The target is the flagellar protein FlgN from Actinomycetota, possibly represented here by a single domain, with the sequence: MPQSILQRRLVDVSERLKRLRAELAVTDEQLAFLEDEADDARLRALVAETPLGDVEARDARRHADALTRHRDALTRSVADLVREQDALLDRMSADLSAH

The binder is a nanobody (VHH), and the starting design is: QVQLVESGGGLVQPGGSLRLSCAASGFTPAIFATYKLGWFRQAPGQGLEAVAAISGGRGSAYYADSVKGRFTISRDNSKNTLYLQMNSLRAEDTAVYYCAAAESGYGFSSPGRAYWGQGTLVTVSS

A model of the two together, with the target as the first chain:
């Protein structure tokens, strides 16, 4: 692969990685909030023992679980891009060392 | 290695007060602060009843209707300790009281994610 294509690819991967890491950080913050809400709703349901409390606890858990799935997908995408970035850096380093 | 030990139970007359403590060992204070905590009770011949619970982090407290206004749950994370202040005690409050701790995202009956004390007896009788 020509070095100019490697350099452009590395820039693109690095920019995408920066964006995904920013999204992951926001998602982690939102997930911490939803997990706290789910825990609180479960505690309220535990002591109240009402059908409304049970519905609220299930709904809060459902929301936290959905965001967990999204966070996990982002984490996988970040890991994939890190591997691609490392591979591009290794290829660029080998090319610079070759004559 | 985690252990919860209740204390402060005893015999008290109706209208009296008791303060229960639950000492947790095997936690650092930072980890203890992340656990949700609860007090449960079991009267003779009856099932286990949740009395009060307190969340991790912010420490939001929740109460069964039967104890609202009379009982106060609190925690001291620096001492790895949970408390239950019981005021205006009634005969129906007679029970063995248990403390429990559960990891965020899990219930109090989740194996390996929740811990229970052995209980302290509270008897309310004239």
């Amino acid at each position: 692969m020509p070095q100019s294509i490697l350099q452009r690819r590395l820039v693109d991967v690095s920019e995408r990685l920066k964006r995904l890491r920013a999204e992951l950080a926001v998602t982690d913050e939102q997930l911490a909030f939803l997990e706290d809400e789910a825990d609180d709703a479960r505690l309220r349901a535990l002591v109240a023992e009402t059908p409304l409390g049970d519905v609220e606890a299930r709904d809060a858990r459902r929301h936290a679980d959905a965001l967990t799935r999204h966070r996990d997908a982002l984490t996988r995408s970040v890991a994939d891009l890190v591997r691609e970035q490392d591979a591009l850096l290794d290829r660029m380093s080998a090319d610079l060392s070759a004559h | 290695q985690v252990q919860l030990v209740e204390s402060g139970g005893g015999l008290v007359q109706p209208g009296g007060s008791l303060r229960l403590s639950c000492a947790a060992s095997g936690f650092t204070p930072a980890i203890f602060a992340t656990y949700k905590l609860g007090w449960f009770r079991q009267a003779p011949g009856q099932g286990l009843e949740a009395v009060a619970a307190i969340s991790g982090g912010r420490g939001s407290a929740y109460y069964a209707d039967s104890v609202k206004g009379r009982f106060t749950i609190s925690r001291d994370n620096s001492k790895n300790t949970l408390y239950l202040q019981m005021n205006s005690l009634r005969a129906e409050d007679t029970a063995v009281y248990y403390c429990a701790a559960a990891e965020s995202g899990y219930g109090f009956s989740s194996p390996g994610r929740a811990y229970w004390g052995q209980g302290t007896l509270v008897t309310v009788s004239s």

The site is helical. On the target, Phe33 and the acidic Glu35, Asp36, Glu37, Asp39 and Asp40 lead into a hydrophobic patch of Leu43, Leu46 and Val47, with Arg42, Arg44 and Arg61 nearby. Residues are numbered sequentially along each chain, not by an antibody scheme. All structures, and all judgments of whether a substitution strengthens, weakens or preserves binding, are computed rather than measured. Each round alters the current lead, which at first is the starting design.

The first round assesses Y62L, whose binding is predicted to be far weaker than that of the current lead. Tyr62, in the binder's CDR2, rests against target Asp40, Leu43 and Arg44. The variant has no reliable binding geometry, but leucine plausibly cannot cover this mixed polar and nonpolar surface as a flat, hydroxyl-bearing ring does.

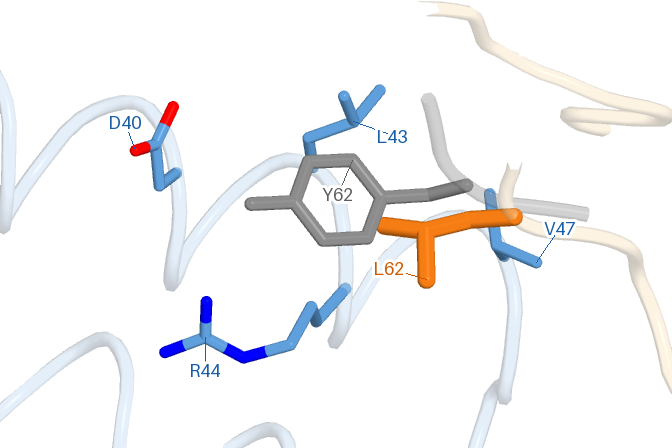
Y62L beside target Asp40, Leu43, Arg44 and Val47, with the old side chain gray, the new one orange and target residues blue. Each close-up shows one of several predicted models, with close polar atoms joined by dashes; the description keeps to bonds found in a majority of the models.

Of the current lead and the G105P variant, the better predicted binder is the lead. The backbone of Gly105, in CDR3, hydrogen-bonds to target Asp39. Proline lacks an amide hydrogen and restricts the backbone, either of which could disturb that bond, although the variant's placement is too uncertain to tell.

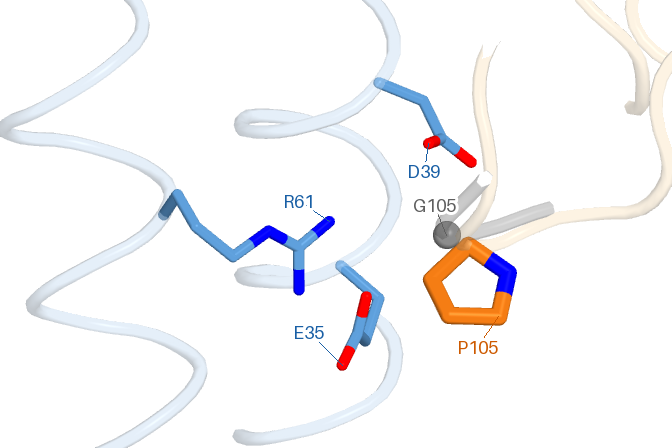
G105P laid onto the earlier design's pose, near target Glu35, Asp39 and Arg61.

In short, Y62V is expected to bind much worse than the lead. No dependable complex emerges, but the short, branched valine probably falls short of the surface that the binder's tyrosine covers on target Asp40, Leu43 and Arg44.

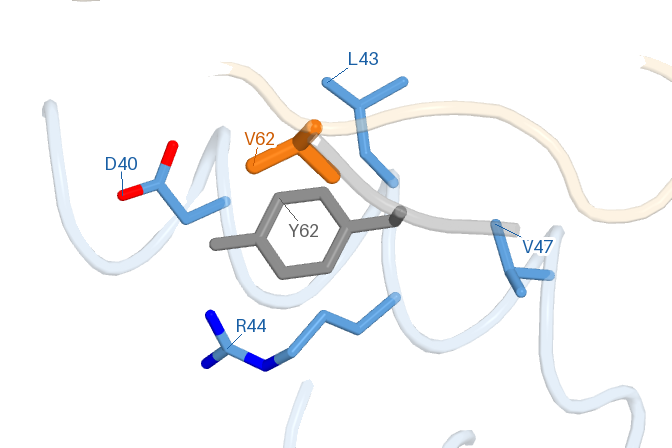
Y62V with target Asp40, Leu43, Arg44 and Val47.

Next comes A53W, whose computed binding is far weaker than the lead's. Ala53, in CDR2, sets its methyl group against target Leu43. Tryptophan offers more hydrophobic surface, but where alanine already reaches the target there is probably no room for it. The variant cannot be placed with confidence.

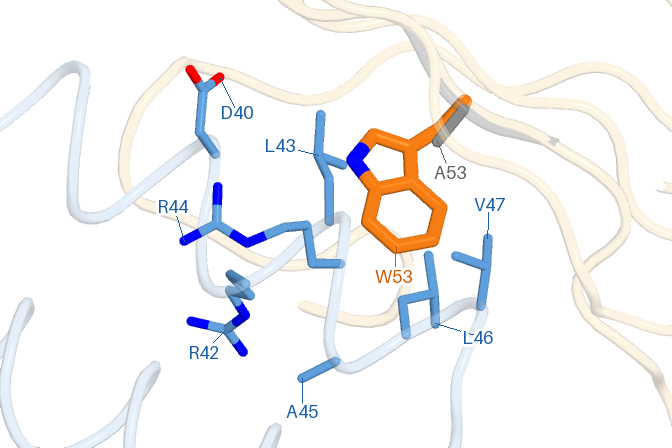
A53W laid onto the earlier design's pose, with target Leu43, Leu46 and their neighbors.

Between the lead and Y62W, the prediction favors the lead by a wide margin. Tryptophan keeps binder position 62 aromatic, yet no trustworthy arrangement replaces the tyrosine's packing. Aromatic character alone therefore seems insufficient, and ring size or the hydroxyl may matter too.

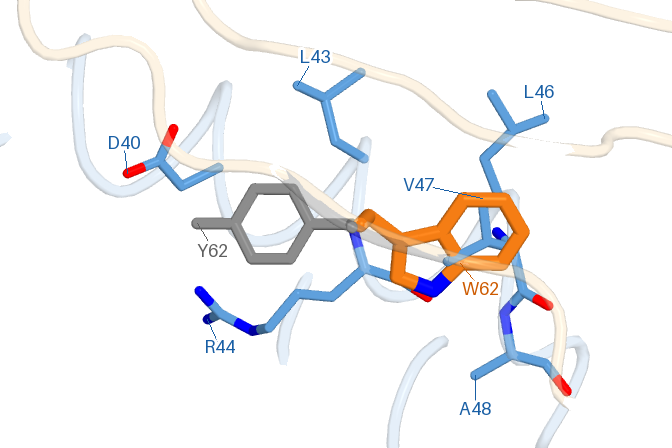
Y62W laid onto the earlier design's pose, with target residues including Asp40, Leu43 and Arg44.

For Y62R, the forecast is much poorer binding than the lead's. An arginine on the binder could in principle pair with target Asp40, but it would also approach the like charge of Arg44 and give up the ring that lies on Leu43. This remains an inference, since the new contacts are unresolved.

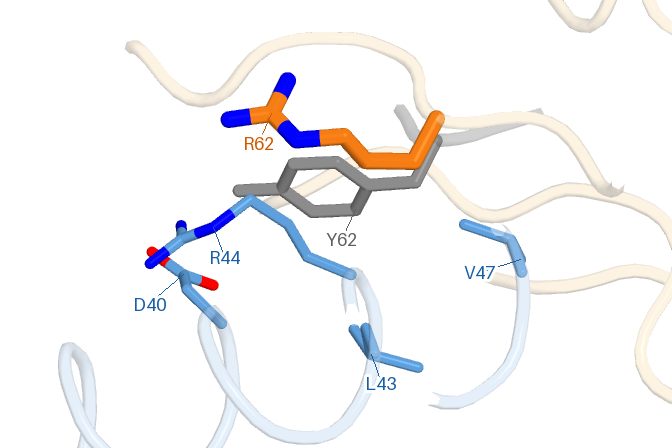
Y62R with target Asp40, Leu43, Arg44 and Val47.

When F108V is assessed, its modelled binding falls far below that of the lead. Phe108, in CDR3, lies across target Leu43 and Leu46. Valine is also nonpolar but presumably too short to span these leucines, and the variant finds no well-defined position on the target.

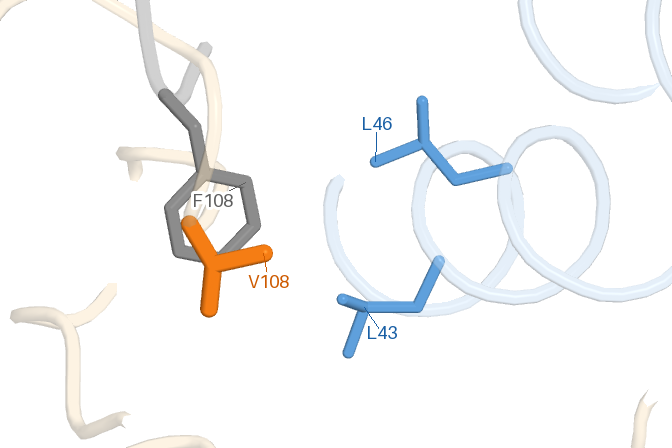
F108V with target Leu43 and Leu46.

Of the lead and Y62N, the lead is expected to bind better. Asparagine can form hydrogen bonds but lacks the broad face that tyrosine presents to target Leu43 and Arg44. The penalty is milder than for the other replacements of binder Tyr62, and without a reliable complex the contacts cannot explain why.

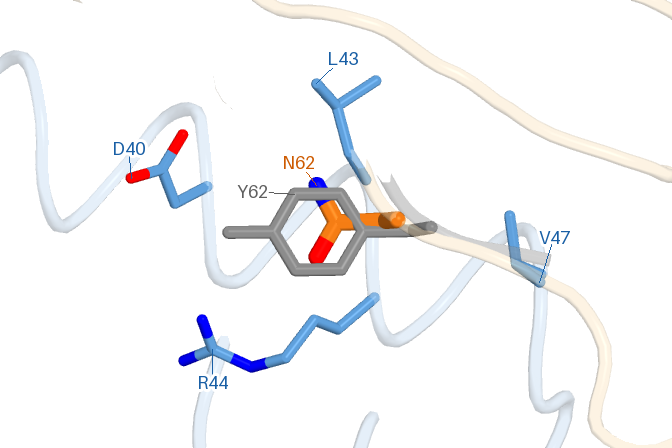
Y62N with target Asp40, Leu43, Arg44 and Val47.

The verdict on S55Y is much weaker predicted binding than the lead's. Ser55, in CDR2, only grazes target Asp40 and Leu43, but light contact need not mean spare room. The variant's geometry is uncertain, and a reasonable reading is that the ring crowds the target helix.

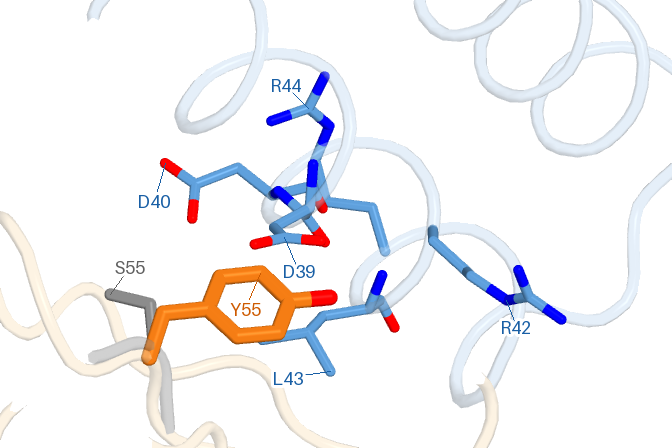
S55Y laid onto the earlier design's pose, with target Asp39, Asp40, Arg42, Leu43 and Arg44.

The next round examines Y106R, whose binding is computed to be weaker than the lead's. Tyr106, in CDR3, makes only glancing contact with target Arg42. A positive charge here may be repelled by that arginine, though there is no dependable structure to confirm it.

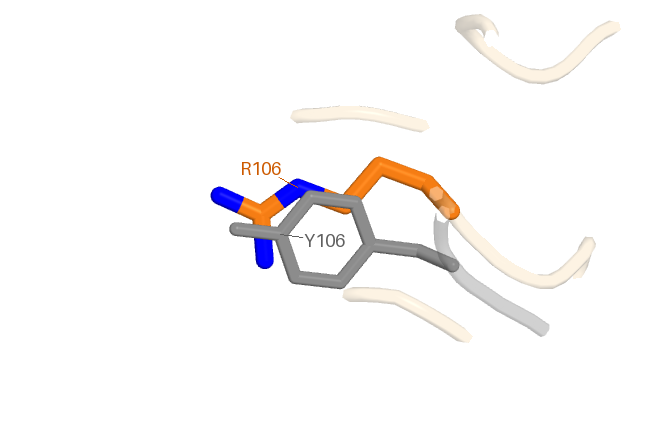
Y106R, with no target residue close enough to be drawn.

Between the lead and S60N, the better predicted binder is the variant. Ser60, in CDR2, scarcely reaches target Asp40, whereas the longer asparagine hydrogen-bonds to it. Elsewhere on the binder, Ser55 gains a hydrogen bond to target Asp40, Arg58 gains one to the backbone of target Asp36, and Lys36 now packs against target Asp39. An amide is a good donor for a carboxylate, and its reach may help seat the whole loop. The S60N variant becomes the current lead.

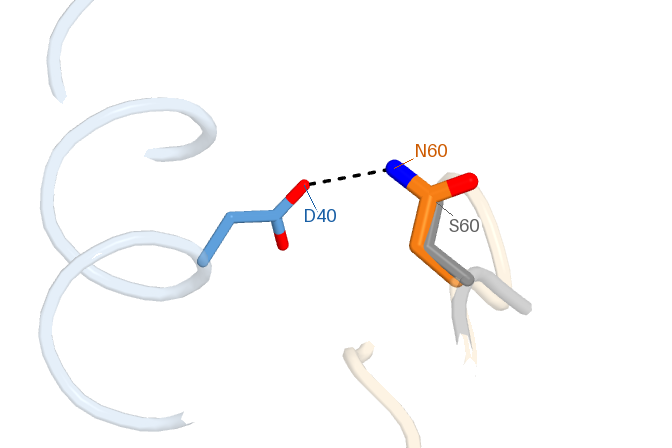
S60N with target Asp40.

Put briefly, Y106E is predicted to bind about as well as this new lead. Tyrosine and glutamate alike merely brush target Asp39 and Arg42, so the ring at binder position 106 appears to contribute little. That fits the idea that the earlier arginine suffered for its charge. The lead keeps Tyr106.

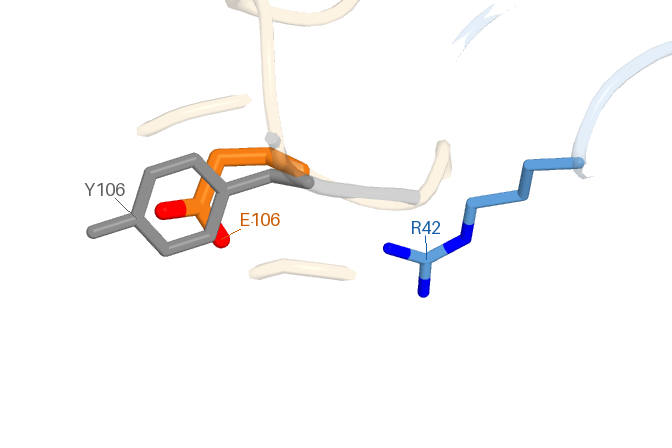
Y106E with target Arg42.

With R58Y under assessment, modelled binding is weaker than the lead's. Arg58, in CDR2, forms salt bridges with target Glu37 and Asp40, lies against Asp36 and hydrogen-bonds to its backbone. Tyrosine holds no consistent contact with the target, suggesting that this acidic cluster calls for a flexible, positively charged partner.

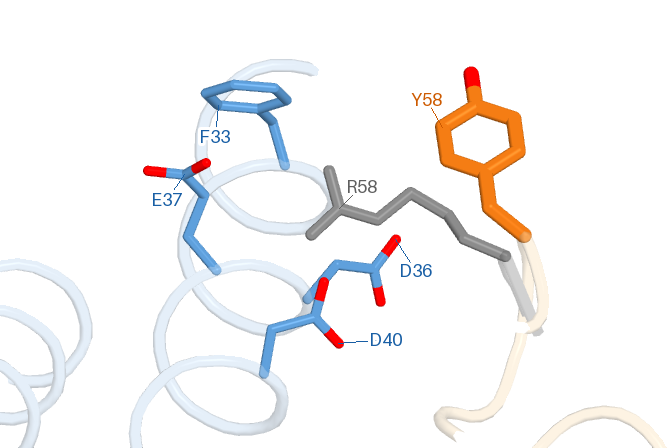
R58Y with target Phe33, Asp36, Glu37 and Asp40.

Of the lead and G105W, the lead is by far the better computed binder. The backbone of the binder's Gly105 sits close enough to hydrogen-bond to target Asp39, while the tryptophan variant yields no convincing complex. Together with the proline result, this suggests that the loop depends on glycine's small size or backbone freedom.

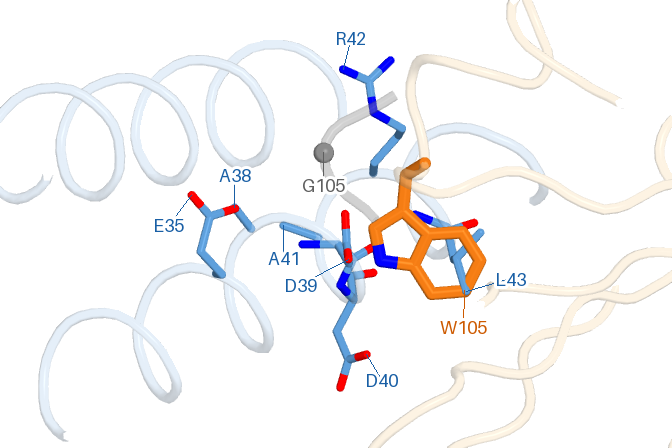
G105W laid onto the earlier design's pose, with target residues including Glu35, Asp39 and Arg42.

For K36N, the expectation is better binding than the lead's. Lys36, in CDR1, forms a salt bridge with target Asp39 but also sits near the positive Arg42. Asparagine replaces the salt bridge with a hydrogen bond and preserves the packing against target Asp39 and Leu43. The backbone of binder Gly105 gains a hydrogen bond to target Arg42, while binder Arg58 loses its bond to the backbone of target Asp36. Relief of repulsion plausibly outweighs these losses, and K36N joins S60N in the current lead.

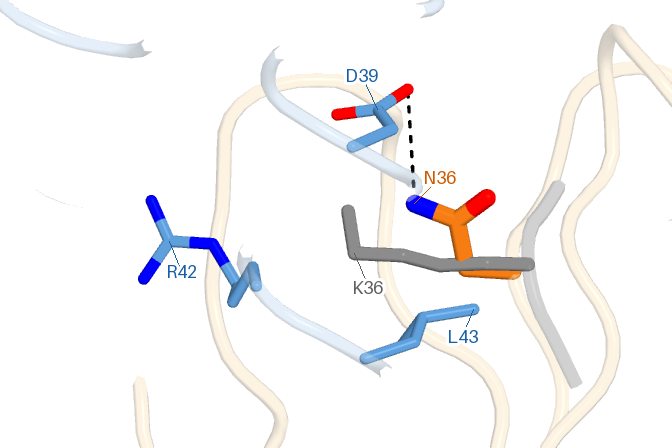
K36N with target Asp39, Arg42 and Leu43.

The F108R variant is assessed next, and its predicted binding is weaker than that of the current lead. The binder's Phe108 covers target Leu43 and Leu46, whereas arginine only skims target Arg61 and Asp65. Binder Ala50 picks up contact with target Val47, but the hydrogen bonds from binder Asn36 to target Asp39 and from binder Gly105 to target Arg42 disappear. As with valine, giving up the ring over the leucines seems costly, and Phe108 stays.

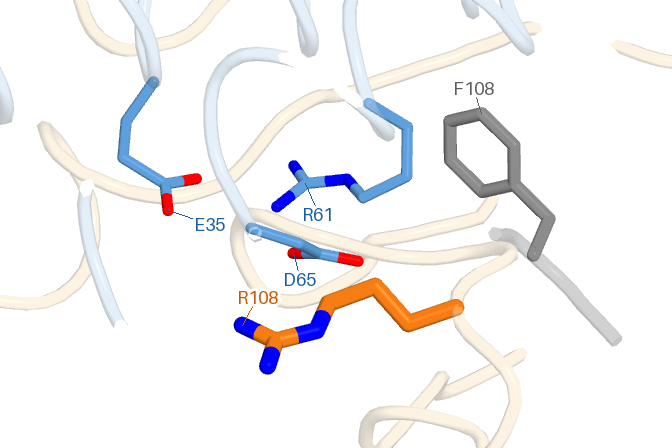
F108R with the old binder laid onto the new pose, near target Glu35, Arg61 and Asp65.

The best design of the series is K36N/S60N. It is predicted to bind far better than the starting design, and its interface is modelled with moderate confidence. Its sequence is: QVQLVESGGGLVQPGGSLRLSCAASGFTPAIFATYNLGWFRQAPGQGLEAVAAISGGRGNAYYADSVKGRFTISRDNSKNTLYLQMNSLRAEDTAVYYCAAAESGYGFSSPGRAYWGQGTLVTVSS

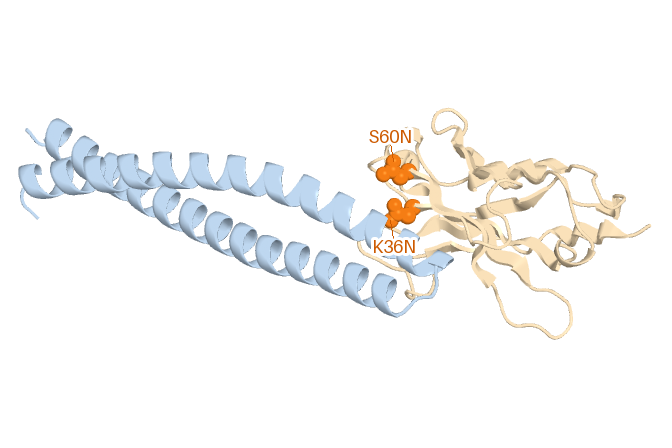
The whole final complex, with the target pale blue, the binder pale orange and the side chains changed by K36N/S60N as orange spheres.

The predictions favor a binder that covers the target's hydrophobic patch with closely fitted side chains. On the binder, Phe108 spans target Leu43 and Leu46, while Tyr62 packs against target Asp40, Leu43 and Arg44 and, in the best design, hydrogen-bonds to Asp40 and Arg44. The binder's small Ala53 fits against target Leu43. Framework Phe40 and Ala50 meet target Leu46, although no round tests them.

Around that patch, the favored polar side chain depends on the neighboring charges. Target Glu37 and Asp40 suit the binder's positive Arg58, with Asn60 and Ser55 adding hydrogen bonds to Asp40. Target Asp39 lies beside Arg42 and appears better served by neutral partners, namely the binder's Asn36, Ser104 and Gly105 backbone. On the binder, the predictions argue against bulky rings at positions 53, 55 and 105, proline at 105, positive charge at 36 or 106, and giving up Arg58, Tyr62 or Phe108.